# Fitting a minibinder to a DUF4861 domain

A tyrosine closes the chain of our target, a DUF4861 domain-containing protein from Bacteroidales. It sits just past a strand that pairs with the fourth strand of a 91-residue minibinder. All structures and effects described here come from computational prediction, not measurement.

Target: MFKKEKDKSITPITEASSPTGTLYKNLHHHGPAFESELMAYRIYFDKKQTVDVYGKYHKQLELARSLWYPTDEQLAEGFGDDILRVSGSTGVGTLKGWNGKKAIHIEPVDNREARIIASGPLRTVVDMNSYGWLYNGKKIDLKSRYILYAGHRDAEVYNTFTGDTDSLIFCTGVQKIKDCEMDQNGKDRVAVWGTDFPVNDTIKYGKQTLGLAVDLRKAKCIKPAEDKANYLYLVEPDNNNQINYRITVCSHKETFGYHNSKDFFKYVRIWASRPCNLLEINY

Starting binder: GYVEPEAFFNEILEELRGVPFRVLRQGIDQDGLNVLEFKTAKGVEVRYELNPDLLRIYILPAEDAEATDEDVERLKRLLDRTARKVLRALQ

Modelled complex:
């Protein structure tokens, strides 16, 4: 996460907060970013909190050099780049409010905070936190933790609420891509595969092909939903006041990945069916 | 229950000395948790989180790990047995 200074320099930081709820223009790549060898993610530091993605050609760490925006020389070396235009969507797996017709942004808030919790060799951990969110007449806190392990494309998302969430409904899912293919089980999984422009400058930049998916098996899913920008599920907090799930992304340009919708959707179905690899021992 | 974290992790590493792995971290992490992290030669990453009354062990094969599903299940059983043995011995 990088602060923009008045002299046009950028300063690495691990924590930022804003009582106005946004540092979108004050941070070099609009919020915290984190990567594995296979994939990179960022979270917008504003009311959207949208999860955005960076597609890679090769298995490698890149963000320390590219700062999310590679130079032409870095692209020629085989660096990845932005592959998705998220605008006002959920991107991949952003938790949002629900007004009965569409996903709604996380606003108003008393404070928003981002923290880089871990950047070690095993995993990266990033928190995006909203305090005093006034949602359907209730003032709640939302702490969203993203965990990305080395050698993985998928990330774990832990959303913890503080305050009264009784009868509150939220949503998450995947952004629609123009003319995309979609695959879902109608219960706790949705994936898309599509091709569209990743940025507004369609003269300089070509279209990108990618897949997005969520696995909501750990969440309390109510039903599938949809708005103009997203394929969604309605979700509610569990008995621990949490909504937890996994997200995954694939870029068509990966030399190591999936290159069509059939292969990506097969990967997602297998990925979303795997048992948990967690041992818990009470002692 | 409660065991001293340094003693627990040292005994775990001693019990696992026949397994080819590389230790990535041992100590207090950024969240203040007592952790042991290592990566096996076949690309399986392991993280222990030791708290009073509860031990969690995450077994995280990388997407391109050489470990088969059977290798992962064998490792899970070994880690479960080893952890229970060491907890019992140190309590």

Each step mutates the running best, initially the starting binder, and is compared with it. Mutated residues belong to the binder, and the partners they touch belong to the target.

## The paired strands and nearby loops

Step 1. N51 hydrogen-bonds to Y283, I57 pairs with and rests against L279, and P61 hydrogen-bonds to H152. Could N51→W, I57→Y and P61→L boost predicted affinity?

Result: No, they likely reduce it. The variant cannot be placed reliably on the target. The larger side chains may crowd the interface, but none can be singled out.

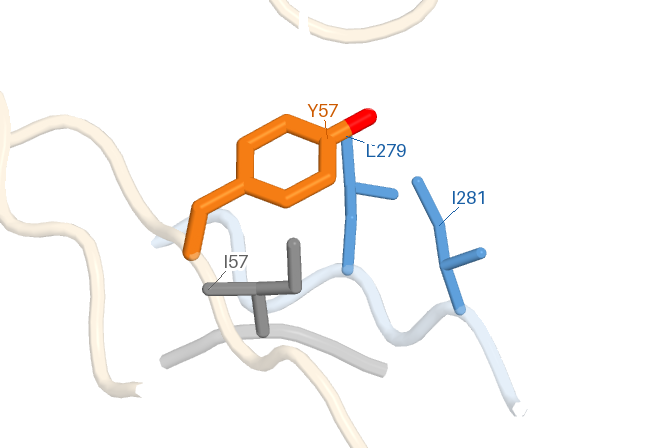
I57→Y beside target L279 and I281, with the old side chain gray, the new one orange and target residues blue. Each close-up shows one of several predicted models, with close polar atoms joined by dashes; the text counts only contacts that most of the models share.

Step 2. L54, on the fourth strand, only grazes E280 through Y283. Which way does L54→M shift predicted affinity?

Result: Neither way; it is expected to stay about level. Methionine settles against E280, apparently adding little.

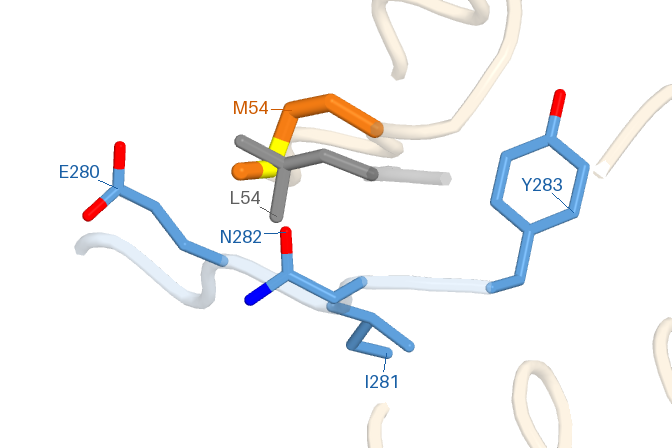
L54→M beside target E280, I281, N282 and Y283.

Step 3. Loop residue Q30 rests on A118, strand residue E49 brushes R123, and helix residue L79 hardly reaches L279. Do Q30→I, E49→K and L79→A undermine the running best?

Result: No, the variant is predicted to keep pace. I30 meets I117 and V125, K49 has no stable partner, and A79 stays peripheral. Gains and losses may cancel.

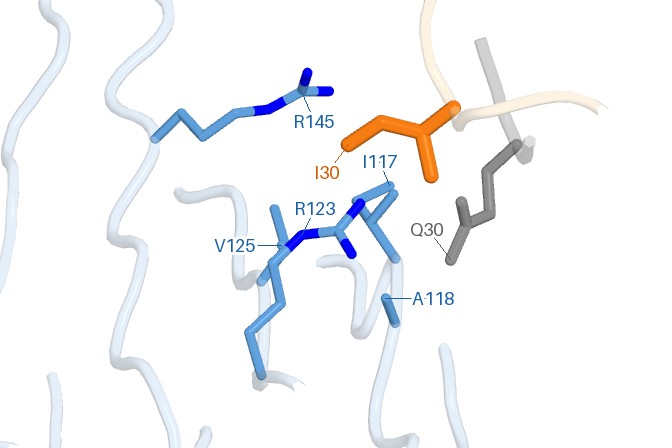
Q30→I near target I117, A118 and V125, with the old binder overlaid on the new pose.

Step 4. P52, in the turn before the fourth strand, skims Y283. What happens to modelled binding with P52→Y?

Result: It is predicted to improve greatly, and this becomes the running best. The backbone of Y52 takes over binder N51's hydrogen bond to Y283, and binder L55 now also touches Y283. Removing the rigid proline may let the turn fit the target's chain end better.

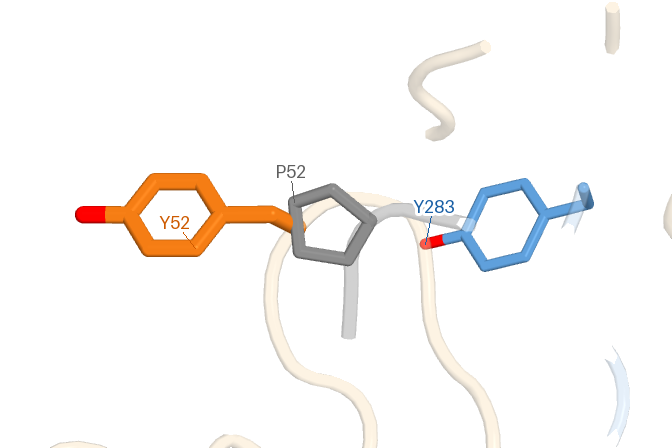
P52→Y beside target Y283.

Step 5. I57 holds L279 through both backbone and side chain. For I57→A, in which direction does predicted binding move, if at all?

Result: Sharply downward in the model, with no dependable bound arrangement. Alanine can still make backbone bonds, so isoleucine's nonpolar bulk and preference for strands are probably what is missed.

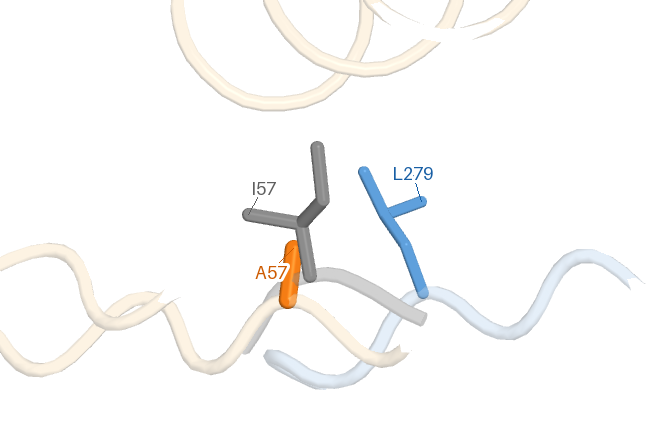
I57→A beside target L279.

## The binder's sheet face and flanking loops

Step 6. Q30 touches I117 and bonds to its backbone, L54 grazes the target's last residues, and loop residue D64 forms a salt bridge with K59. Could Q30→M, L54→M and D64→I boost predicted affinity?

Result: No, computed binding falls steeply. M30 keeps I117 without the hydrogen bond, M54 meets E280 and N282, and I64 loses the bridge. Binder A62 and E63 also release target G151. Since L54→M alone was neutral earlier, the lost polar contacts are likelier causes.

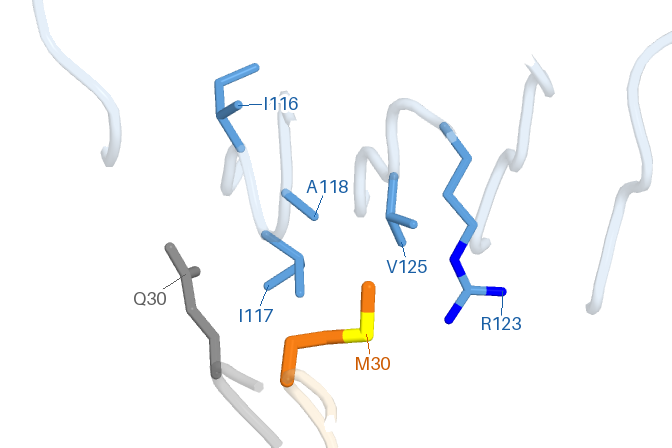
Q30→M near target I117, A118 and V125.

Step 7. Loop residue D31 bridges to R145. E45, on the third strand, lies against L122 and A150 and hydrogen-bonds to H152, while turn residue D53 pairs with Y283's backbone. Which way do D31→E, E45→K and D53→G shift predicted affinity?

Result: Downward; a large drop is expected. E31 reaches I117, R123 and R145, and G53 keeps its backbone bond, but K45 retains only L122. Lysine may suit this patch poorly, though this step does not isolate it.

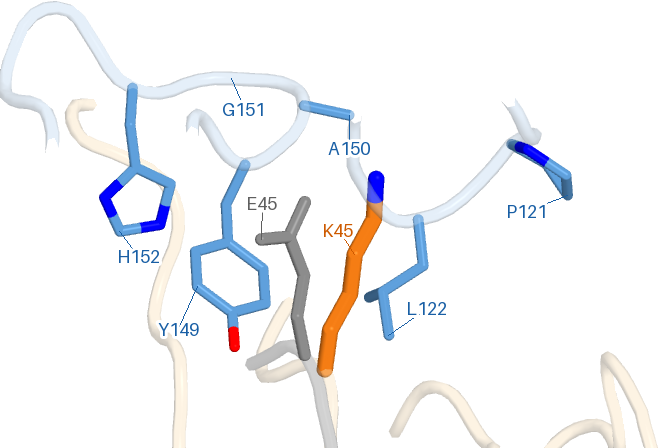
E45→K near target L122, A150 and H152.

Step 8. E45 again starts against L122, A150 and H152. Does E45→Y undermine what the running best does well?

Result: No, it builds on it with a large predicted gain, and is carried forward. Y45 keeps L122 and A150 without the H152 bond, while binder D29 and D31 gain salt bridges to target R123. An aromatic ring plausibly covers this nonpolar patch better than a charged group does.

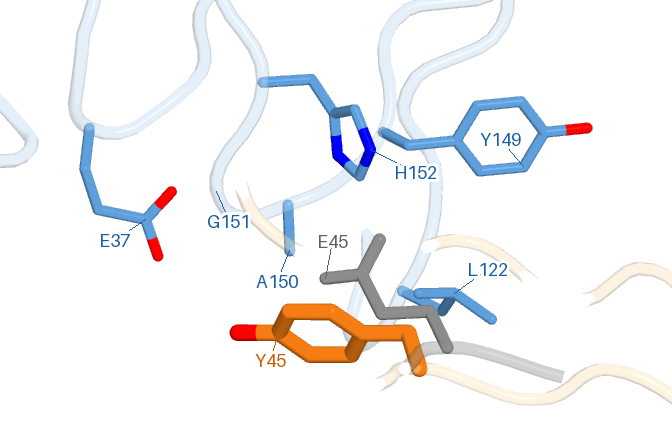
E45→Y near target L122, Y149, A150 and H152.

Step 9. R25, on the first strand, leans on P121, D31 bridges to R123 and R145, and D53 bonds to Y283. What happens to modelled binding with R25→E, D31→E and D53→G?

Result: It is predicted to improve, and all three join the running best. E25 scarcely reaches P121, E31 adds I117 to its bridges, and G53 keeps its bond. A hydrogen bond to target Y283 passes from binder Y52 back to N51. Glutamate's longer reach at position 31 may help, but credit cannot be divided. The two mutations shared with step 7 make lysine more suspect there.

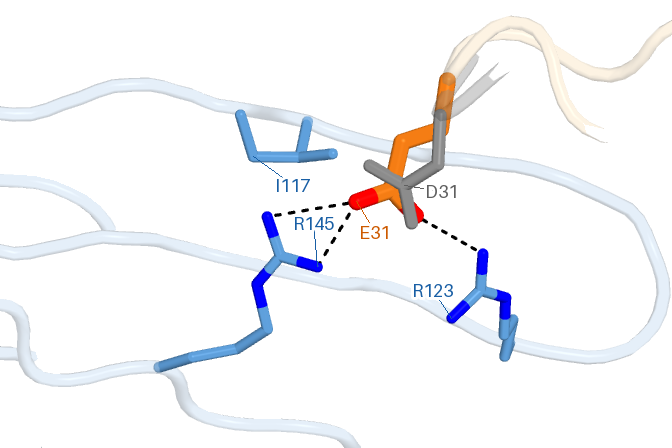
D31→E beside target I117, R123 and R145.

## The target's edge strand and arginine pair

Step 10. R56, on the fourth strand, lies on L278 and bridges to E280. For R56→K, in which direction does predicted binding move, if at all?

Result: No clear change is computed. Lysine preserves both contacts, suggesting that either long, positive side chain serves.

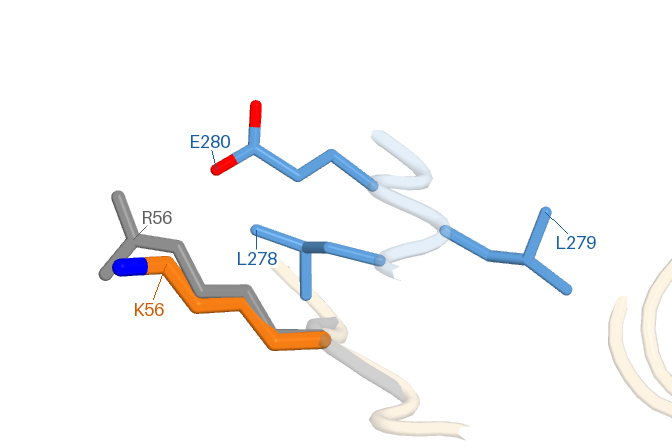
R56→K beside target L278, L279 and E280.

Step 11. Y45 covers L122 and A150, I57 holds L279, and helix residue R84 touches I281. Could Y45→K, I57→T and R84→Y boost predicted affinity?

Result: No, binding is expected to be much weaker. K45 has no lasting contact, T57 keeps only its backbone bond, and Y84 still touches I281. Lost nonpolar contact at positions 45 and 57 would fit the earlier steps.

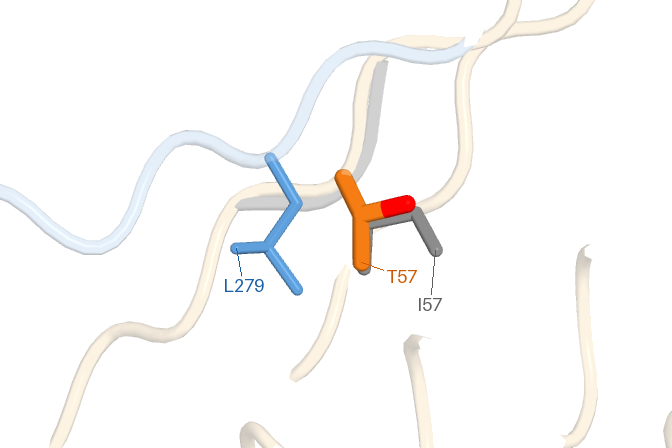
I57→T beside target L279, with the old binder overlaid on the new pose.

Step 12. E31 touches I117 and bridges to R123 and R145. Which way does E31→P shift predicted affinity?

Result: Far downward in the model. Proline finds no stable partner, and neighbouring binder Q30 lets go of A118 and S119. Both the missing charge and a distorted loop could contribute.

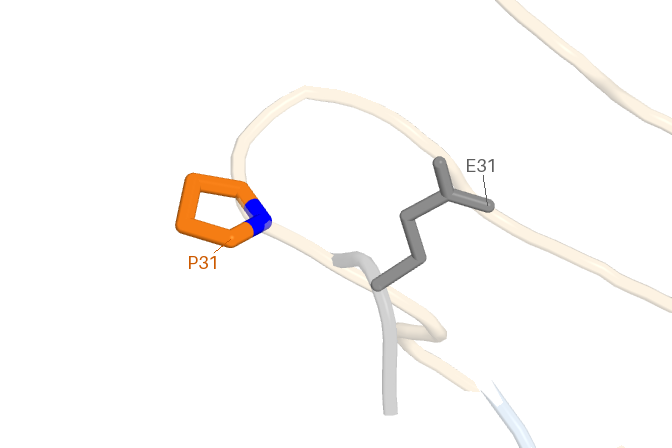
E31→P, with no target residue near enough to be drawn.

Step 13. Strand residue L55 pairs with and rests on I281. Loop residue E63 touches L38, bonds to G151 and bridges to R153, while helix residue D80 brushes L279 and I281. Do L55→A, E63→W and D80→P undermine the running best?

Result: Yes, predicted binding suffers badly, and no trustworthy complex emerges. A smaller strand side chain, a lost salt bridge and a helix-breaking proline are all possible causes.

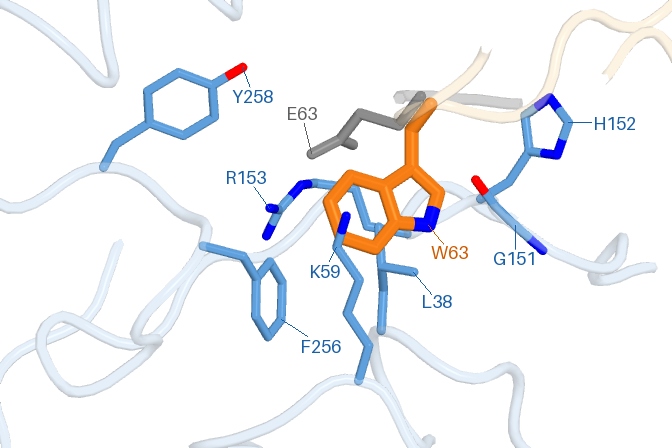
E63→W near target L38, G151 and R153, with the variant overlaid on the earlier design's pose.

Step 14. Y58, on the fourth strand, rests on L278. What happens to modelled binding with Y58→W?

Result: Very little is predicted to change. Tryptophan rests on the same leucine, so the larger ring seems to offer nothing extra.

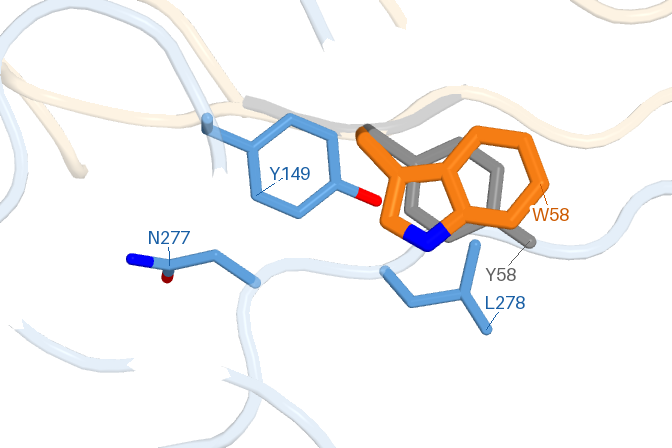
Y58→W beside target Y149, N277 and L278.

## Around target L122 and R123

Step 15. E37, on the binder's second strand, lies against L122. For E37→M, in which direction does predicted binding move, if at all?

Result: Downward; computed binding deteriorates greatly. M37 still touches L122, but binder Y45 and R47 lose it, and binder L24 shifts there from P121. Methionine may disturb its neighbours, though the contacts do not clearly explain so large a drop.

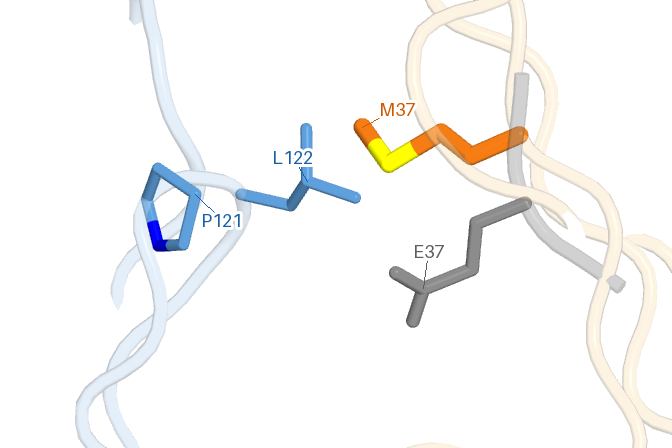
E37→M beside target P121 and L122.

Step 16. E31 sits against I117 and pairs its charge with R123 and R145. Could E31→R boost predicted affinity?

Result: No, a large reduction is expected. Both bridges vanish, and R31 brings a positive charge close to R145. Together with step 12, this suggests the position needs an acid.

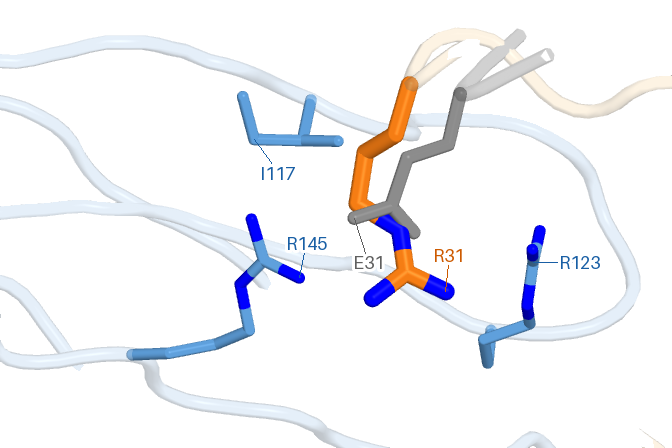
E31→R beside target I117, R123 and R145.

## The whole interface

The best design overall comes from step 9 and carries R25→E, D31→E, E45→Y, P52→Y and D53→G. It is predicted to bind far better than the start, and its interface is modelled with confidence.

Final binder: GYVEPEAFFNEILEELRGVPFRVLEQGIDQEGLNVLEFKTAKGVYVRYELNYGLLRIYILPAEDAEATDEDVERLKRLLDRTARKVLRALQ

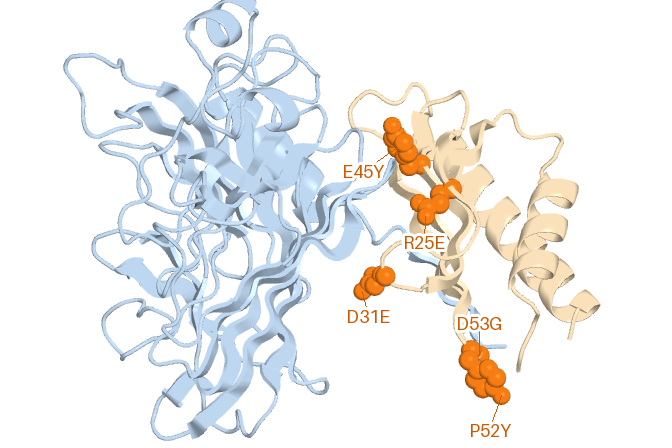
The final complex, with the target pale blue, the binder pale orange and side chains that differ from the start as orange spheres.

The predictions favor a binder strand whose L55, I57 and I59 pair with target I281, L279 and N277. Position 57 has the clearest need for a substantial nonpolar side chain, and isoleucine fares best of those tried. Binder position 56 accepts arginine or lysine opposite target E280, and position 58 takes tyrosine or tryptophan. In the turn beside target Y283, tyrosine is preferred to proline at binder position 52.

Beyond that strand, the predictions favor tyrosine at binder position 45 over target L122 and A150, glutamate at 37, and an acid at 31 facing target R123 and R145. Keeping binder E63 and D64 opposite target R153 and K59 also looks prudent, although they change only alongside other mutations. The predictions argue against shrinking binder I57, and against lysine at 45, methionine at 37, and proline or arginine at 31.